# Minibinder variants against a LytTr DNA-binding domain-containing protein

The target is a LytTr DNA-binding domain-containing protein from Bacillota.

Target sequence: MRVDMNIAENIKEPYAVIHAGELTPEIAELAREISQFGTGKGIIIGNLDDRKVVINPESIVLIRVVVEKVYIVTDDDTYRVGKRMYELLEILGSGFMQVSKSAAINLKHLESVEPSFNGVMLLHMKNGEKEYISRKFVPQLKKYLGL

Starting binder sequence: GVKALLKELVENNPEFFNLLKAAVKAQQDGDYDEMEDLVFEALELAEEELDKKLSMEYLFKIKEEIKTVIMEAVDYAYAQGGEASKITEFMSQQ

This is the structural model for those sequences.
């Protein structure tokens, strides 16, 4: 991709404009990365036993709250995190979706969706994890899936 | 299993039982948002009570099964006419 720069003292806040023939997933990801530039808020630290681990957002399968403690589940481990779920969702962006008061998923790790009772749906993640989506979040998931 | 744990909770915790009963009533009234809120409250209460007996690691492992059993109990009682005794009946099944 070609990058053009305009450096001038009259520009008070840096900004970016992406010119593209179509909106692709790669362009959308680039826009998200640009919007997070320099904030420092994009770092997620997980606790595993006595270790603090920098969590790779792409490895995250889901987020769960259990007894007011927030956990991040990856394919390999479950980490306790100090941030609240809404803070994590702000960091992680549109690739993640809240599915209940106590859970959020990485949409890239979603394998299948099956009906459950009363308009609630059961989500199957690629790593075998299961999570229910509450009725009030179903419309957002259906829109994502083109249903 | 988890169903046996929740059976004991239904029998010994009136608040838990009343939340399930209220969830069945909300479903009968067509208030599915209220029903889900009450199920969520019941799940939180169950997690708090089971945390007293179980490790956090095990509780985390069974959390989704707890939610499933609660939702199934509410649905069973609703399908059987909404009687509170059907909640207890469901928890007693294998």
């Amino acid at each position: 991709m070609r990058v053009d720069m305009n450096i001038a003292e009259n520009i008070k806040e840096p900004y970016a404009v992406i010119h593209a023939g179509e909106l692709t997933p790669e362009i959308a990801e680039l826009a998200r990365e640009i919007s997070q530039f320099g904030t420092g808020k994009g770092i997620i630290i997980g606790n595993l036993d006595d270790r603090k681990v920098v969590i790779n957002p792409e490895s995250i399968v889901l987020i769960r709250v259990v007894v007011e403690k927030v956990y991040i589940v990856t394919d390999d481990d479950t980490y306790r995190v100090g941030k609240r779920m809404y803070e994590l969702l702000e960091i992680l962006g549109s690739g993640f979706m809240q599915v209940s008061k106590s859970a959020a998923i990485n949409l890239k790790h979603l394998e299948s969706v099956e009906p459950s009772f009363n308009g609630v749906m059961l989500l199957h993640m690629k790593n075998g994890e299961k999570e229910y989506i509450s009725r009030k979040f179903v419309p957002q998931l259906k829109k994502y899936l083109g249903l | 299993g988890v169903k046996a744990l929740l059976k004991e909770l239904v029998e010994n915790n009136p608040e838990f039982f009343n939340l399930l009963k209220a969830a069945v009533k909300a479903q009968q009234d067509g208030d599915y948002d209220e029903m889900e809120d009450l199920v969520f409250e019941a799940l939180e209460l169950a997690e708090e009570e089971l945390d007293k007996k179980l490790s956090m690691e095990y509780l985390f492992k069974i959390k989704e099964e707890i939610k499933t059993v609660i939702m199934e109990a509410v649905d069973y009682a609703y399908a059987q006419g909404g009687e509170a005794s059907k909640i207890t009946e469901f928890m007693s099944q294998q």

All structures and binding changes described here are computational predictions rather than laboratory measurements.

## 1. E to A at position 64

The binder's E64 lies against target K130 and E131, close to the latter's like charge. The change to alanine is predicted to be neutral for binding, so the starting sequence remains the working design. The mutant cannot be placed reliably on the target, leaving its contacts unknown.

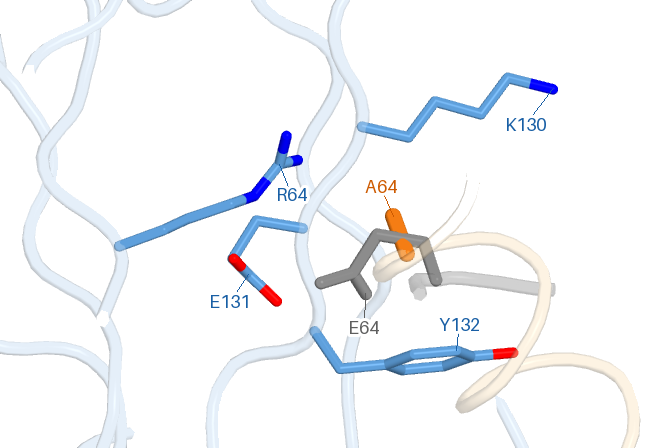
E to A at position 64, with the old side chain in gray, the new one in orange, and target R64, K130, E131 and Y132 in blue. Dashes in these pictures mark polar contacts in a single prediction; only those that persist from model to model count as bonds in the text.

## 2. D to N at position 33

Binder D33 only grazes target R135. The asparagine variant keeps its predicted affinity and is not adopted. N33 is equally peripheral, which suggests that the charge here contributes little at this stage.

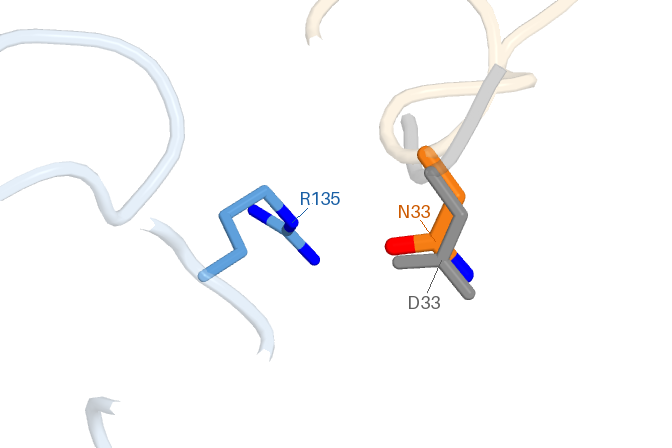
D to N at position 33, beside target R135.

## 3. F to Y at position 60

Binder F60 rests on target R64, V66, Y71, V73 and T78. Following mutation to tyrosine, the target is expected to be bound about as well as by the working design, which stands. No dependable model of the complex shows how the added hydroxyl is accommodated.

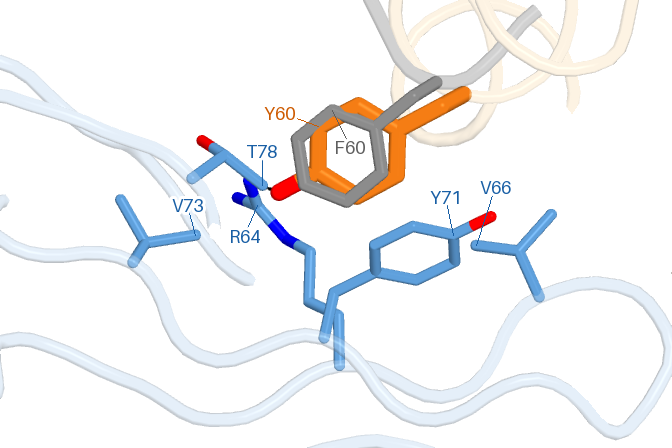
F to Y at position 60, with target R64, V66, Y71, V73 and T78.

## 4. F to L at position 40

F40, in the binder's third helix, contacts target K101 and S102. The change to leucine hurts predicted binding and is dropped. The mutant's placement is uncertain, although one possibility is that leucine covers this loop less well than a flat ring does.

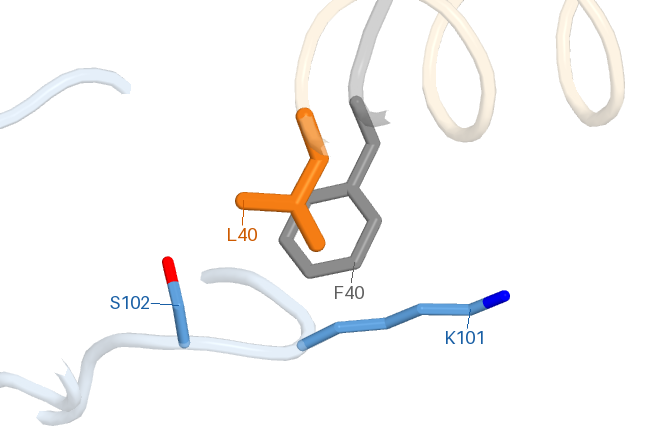
F to L at position 40, with target K101 and S102.

## 5. D to M at position 75

D75, in the binder's fourth helix, sits against target F117. The methionine variant gains predicted affinity and becomes the working design. M75 meets the same ring, while binder M71 loses contact with target V120. A nonpolar side chain probably suits this aromatic surface better than a carboxylate, which is costly to remove from water.

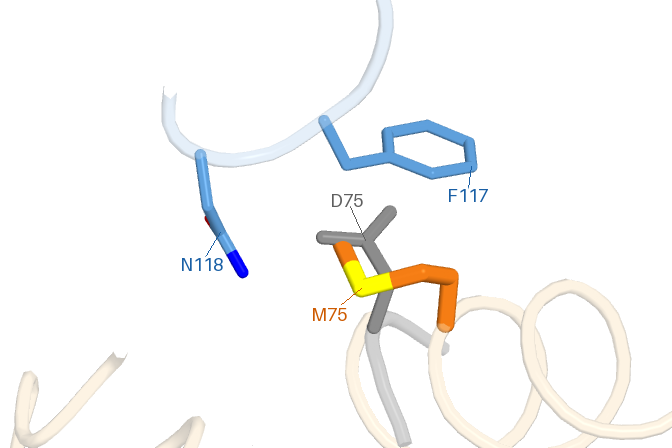
D to M at position 75, near target F117 and N118.

## 6. F to V at position 60

The ring of binder F60 spans R64, V66, Y71, V73 and T78 on the target's strands. Following mutation to valine, the target is predicted to be bound far better than by the working design, and the mutation is carried forward.

V60 retains all these partners except V73, and its backbone forms a hydrogen bond with target R64. Binder E47 now reaches target V66, and binder K63 hydrogen bonds to the backbone of target S102. The smaller side chain may let the helices settle more closely against the target.

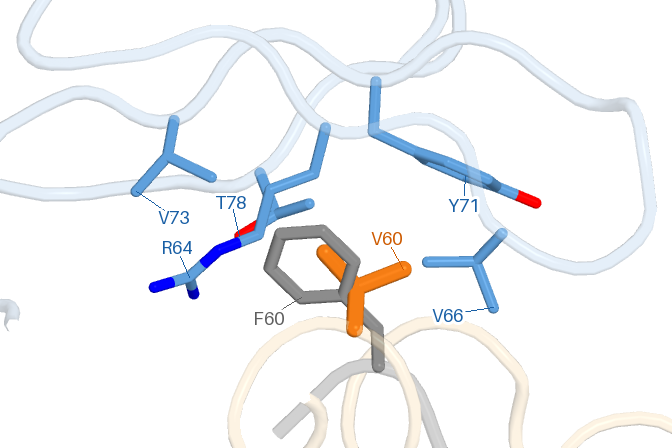
F to V at position 60, with target R64, V66, Y71, V73 and T78.

## 7. E to K at position 48

Binder E48 makes only glancing contact with target V67. The change to lysine is neutral for modelled binding and is not kept. K48 remains at the margin, which probably explains why reversing the charge matters so little.

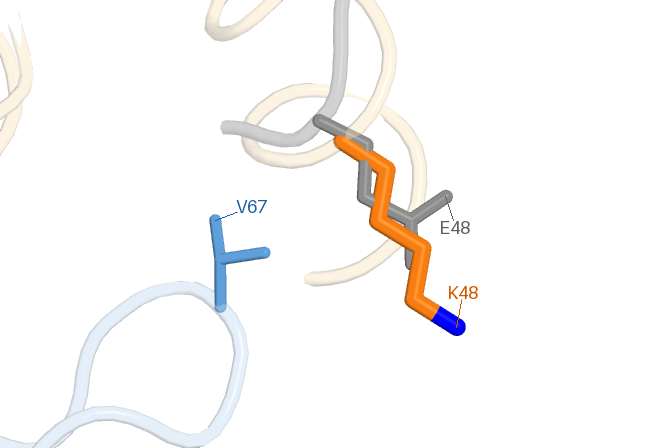
E to K at position 48, beside target V67.

## 8. T to F at position 68

Binder T68 lies against target Y132 and hydrogen bonds to it. The phenylalanine variant loses predicted affinity and is set aside. F68 touches target L122, K130 and Y132, while binder E64 gains a salt bridge to target R64 but approaches the like charge of target E129. Despite its wider contacts, the ring may be too bulky for the helix to sit comfortably.

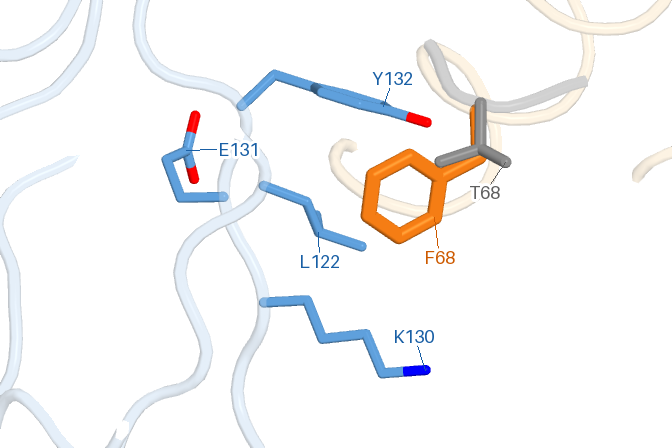
T to F at position 68, with target L122, K130, E131 and Y132.

## 9. D to Y at position 37

Binder D37 forms a salt bridge with target K101. Following mutation to tyrosine, the target is expected to be bound less well than by the working design, so aspartate stays. Y37 finds no consistent partner, and the likely cause is the loss of a charge pair with nothing to replace it.

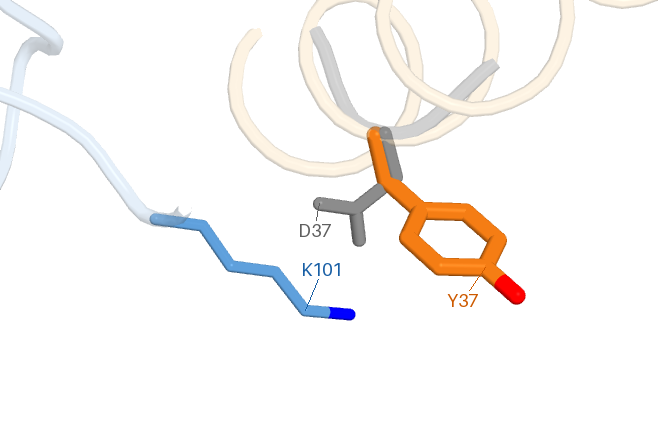
D to Y at position 37, beside target K101.

## 10. E to D at position 64

In the working design, binder E64 now contacts target K130 and Y132. The change to aspartate is computed to be neutral for binding and is not retained. D64 still touches target K130 and forms a salt bridge with target R64, but it also lies near target E129. Attraction and repulsion may roughly cancel.

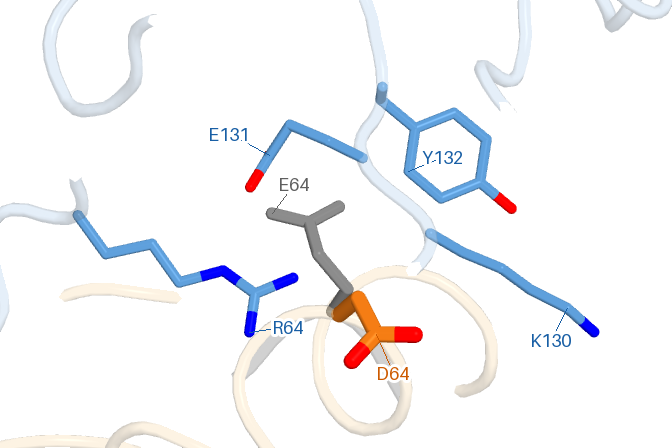
E to D at position 64, with target R64, K130, E131 and Y132.

## 11. T to G at position 68

Binder T68 engages target Y132 through both packing and a hydrogen bond. The glycine variant gains modelled affinity and becomes the working design. G68 scarcely reaches Y132, so direct contacts do not explain the gain. Together with the phenylalanine result, this suggests that leaving room here matters more than the threonine's hydrogen bond.

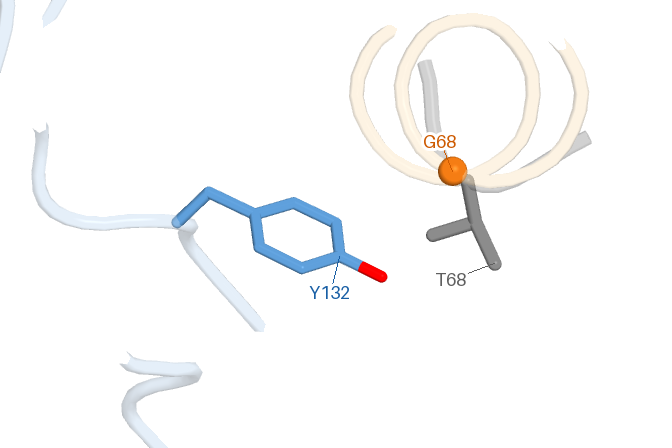
T to G at position 68, beside target Y132.

## 12. E to A at position 64

With G68 in place, binder E64 sits against the negatively charged target E131 and hydrogen bonds to the backbone of target Y132. Following mutation to alanine, the target is predicted to be bound better than by the working design, and the mutation is kept.

A64 only brushes target R64, K130, E131 and Y132. Binder D51 gains contact with target V67, while target S102 loses its contact with binder F40 and its backbone hydrogen bond to binder K63. Relief of charge repulsion is a plausible cause of the gain. The same mutation is neutral in the starting sequence, so its benefit appears to depend on the surrounding interface.

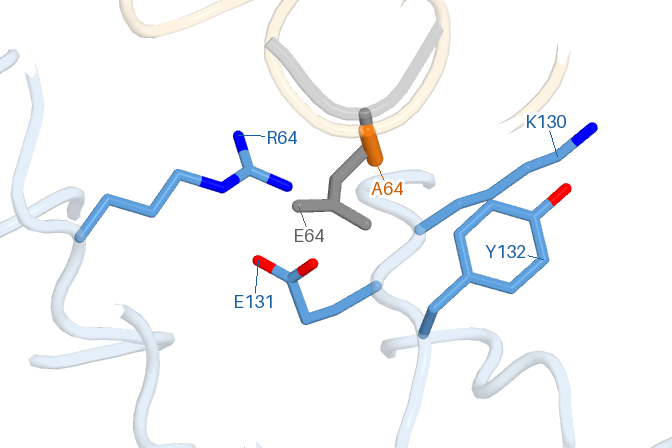
E to A at position 64, with target R64, K130, E131 and Y132.

## 13. M to L at position 56

Binder M56 rests against target Y71. The change to leucine is neutral for predicted binding, and methionine is retained. L56 contacts target V67 and K69 instead, while binder E36 and D51 lose touch with target V120 and V67, respectively. The contacts gained and lost seem to be of similar value.

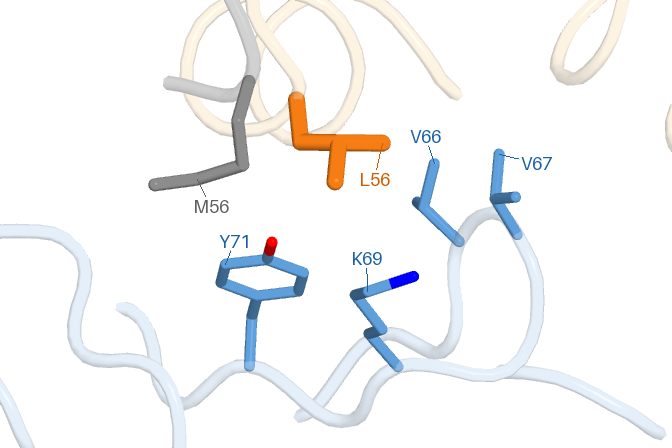
M to L at position 56, with target V66, V67, K69 and Y71.

## 14. F to Y at position 40

Binder F40 now leans on target K101 alone. The tyrosine variant keeps its computed affinity, and the working design is unchanged. Y40 makes the same contact. Given the earlier loss with leucine, an aromatic ring appears to be what matters, although the two mutations are tested in different backgrounds.

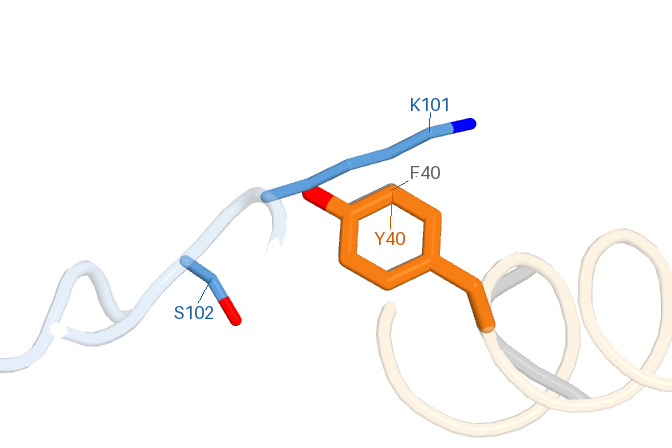
F to Y at position 40, with target K101 and S102.

## 15. A to W at position 64

Binder A64 has only faint contact with target R64, K130, E131 and Y132. Following mutation to tryptophan, the target is expected to be bound about as well as by the working design, so alanine stays. W64 lies against target L122 and K130, while binder E36 loses contact with target V120. That such different side chains fare alike suggests that size matters less here than the absence of negative charge.

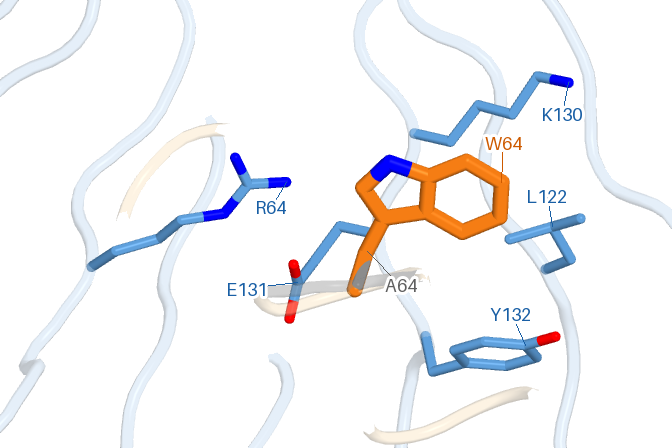
A to W at position 64, with target R64, L122, K130, E131 and Y132.

## The final design and the target's preferences

The best design overall is mutant 12, which combines F to V at position 60, E to A at position 64, T to G at position 68 and D to M at position 75. Its interface is modelled with confidence, and it is predicted to bind far better than the starting sequence.

Final binder sequence: GVKALLKELVENNPEFFNLLKAAVKAQQDGDYDEMEDLVFEALELAEEELDKKLSMEYLVKIKAEIKGVIMEAVMYAYAQGGEASKITEFMSQQ

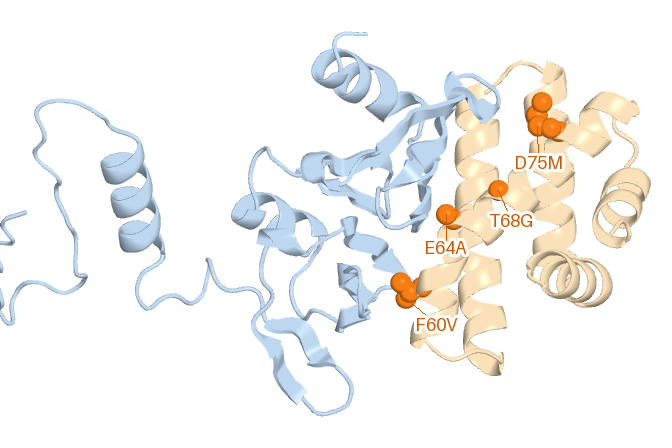
The whole final complex, with the target in pale blue, the binder in pale orange and the side chains that differ from the start as orange spheres.

The binder's third and fourth helices carry most of the interface. On the fourth, the predictions favor a compact valine over an aromatic ring at position 60, facing target R64, V66, Y71 and T78, and this choice gives the largest single gain. They also favor glycine at position 68 opposite target Y132, nonpolar methionine at position 75 against target F117 and, once these are present, an uncharged residue at position 64. Either methionine or leucine serves at position 56. Binder K63 hydrogen bonds to target V65 and S102, and binder K67 and M71 rest on target Y132, although no mutant tests these positions.

On the third helix, the predictions favor aspartate at position 37 and an aromatic ring at position 40, both meeting target K101. Positions 33 and 48 tolerate the charge changes tried, though D33 pairs with target R135 in the final model. The predictions argue against bulk at positions 60 and 68, negative charge at positions 64 and 75, and giving up the salt bridge at position 37 or the ring at position 40.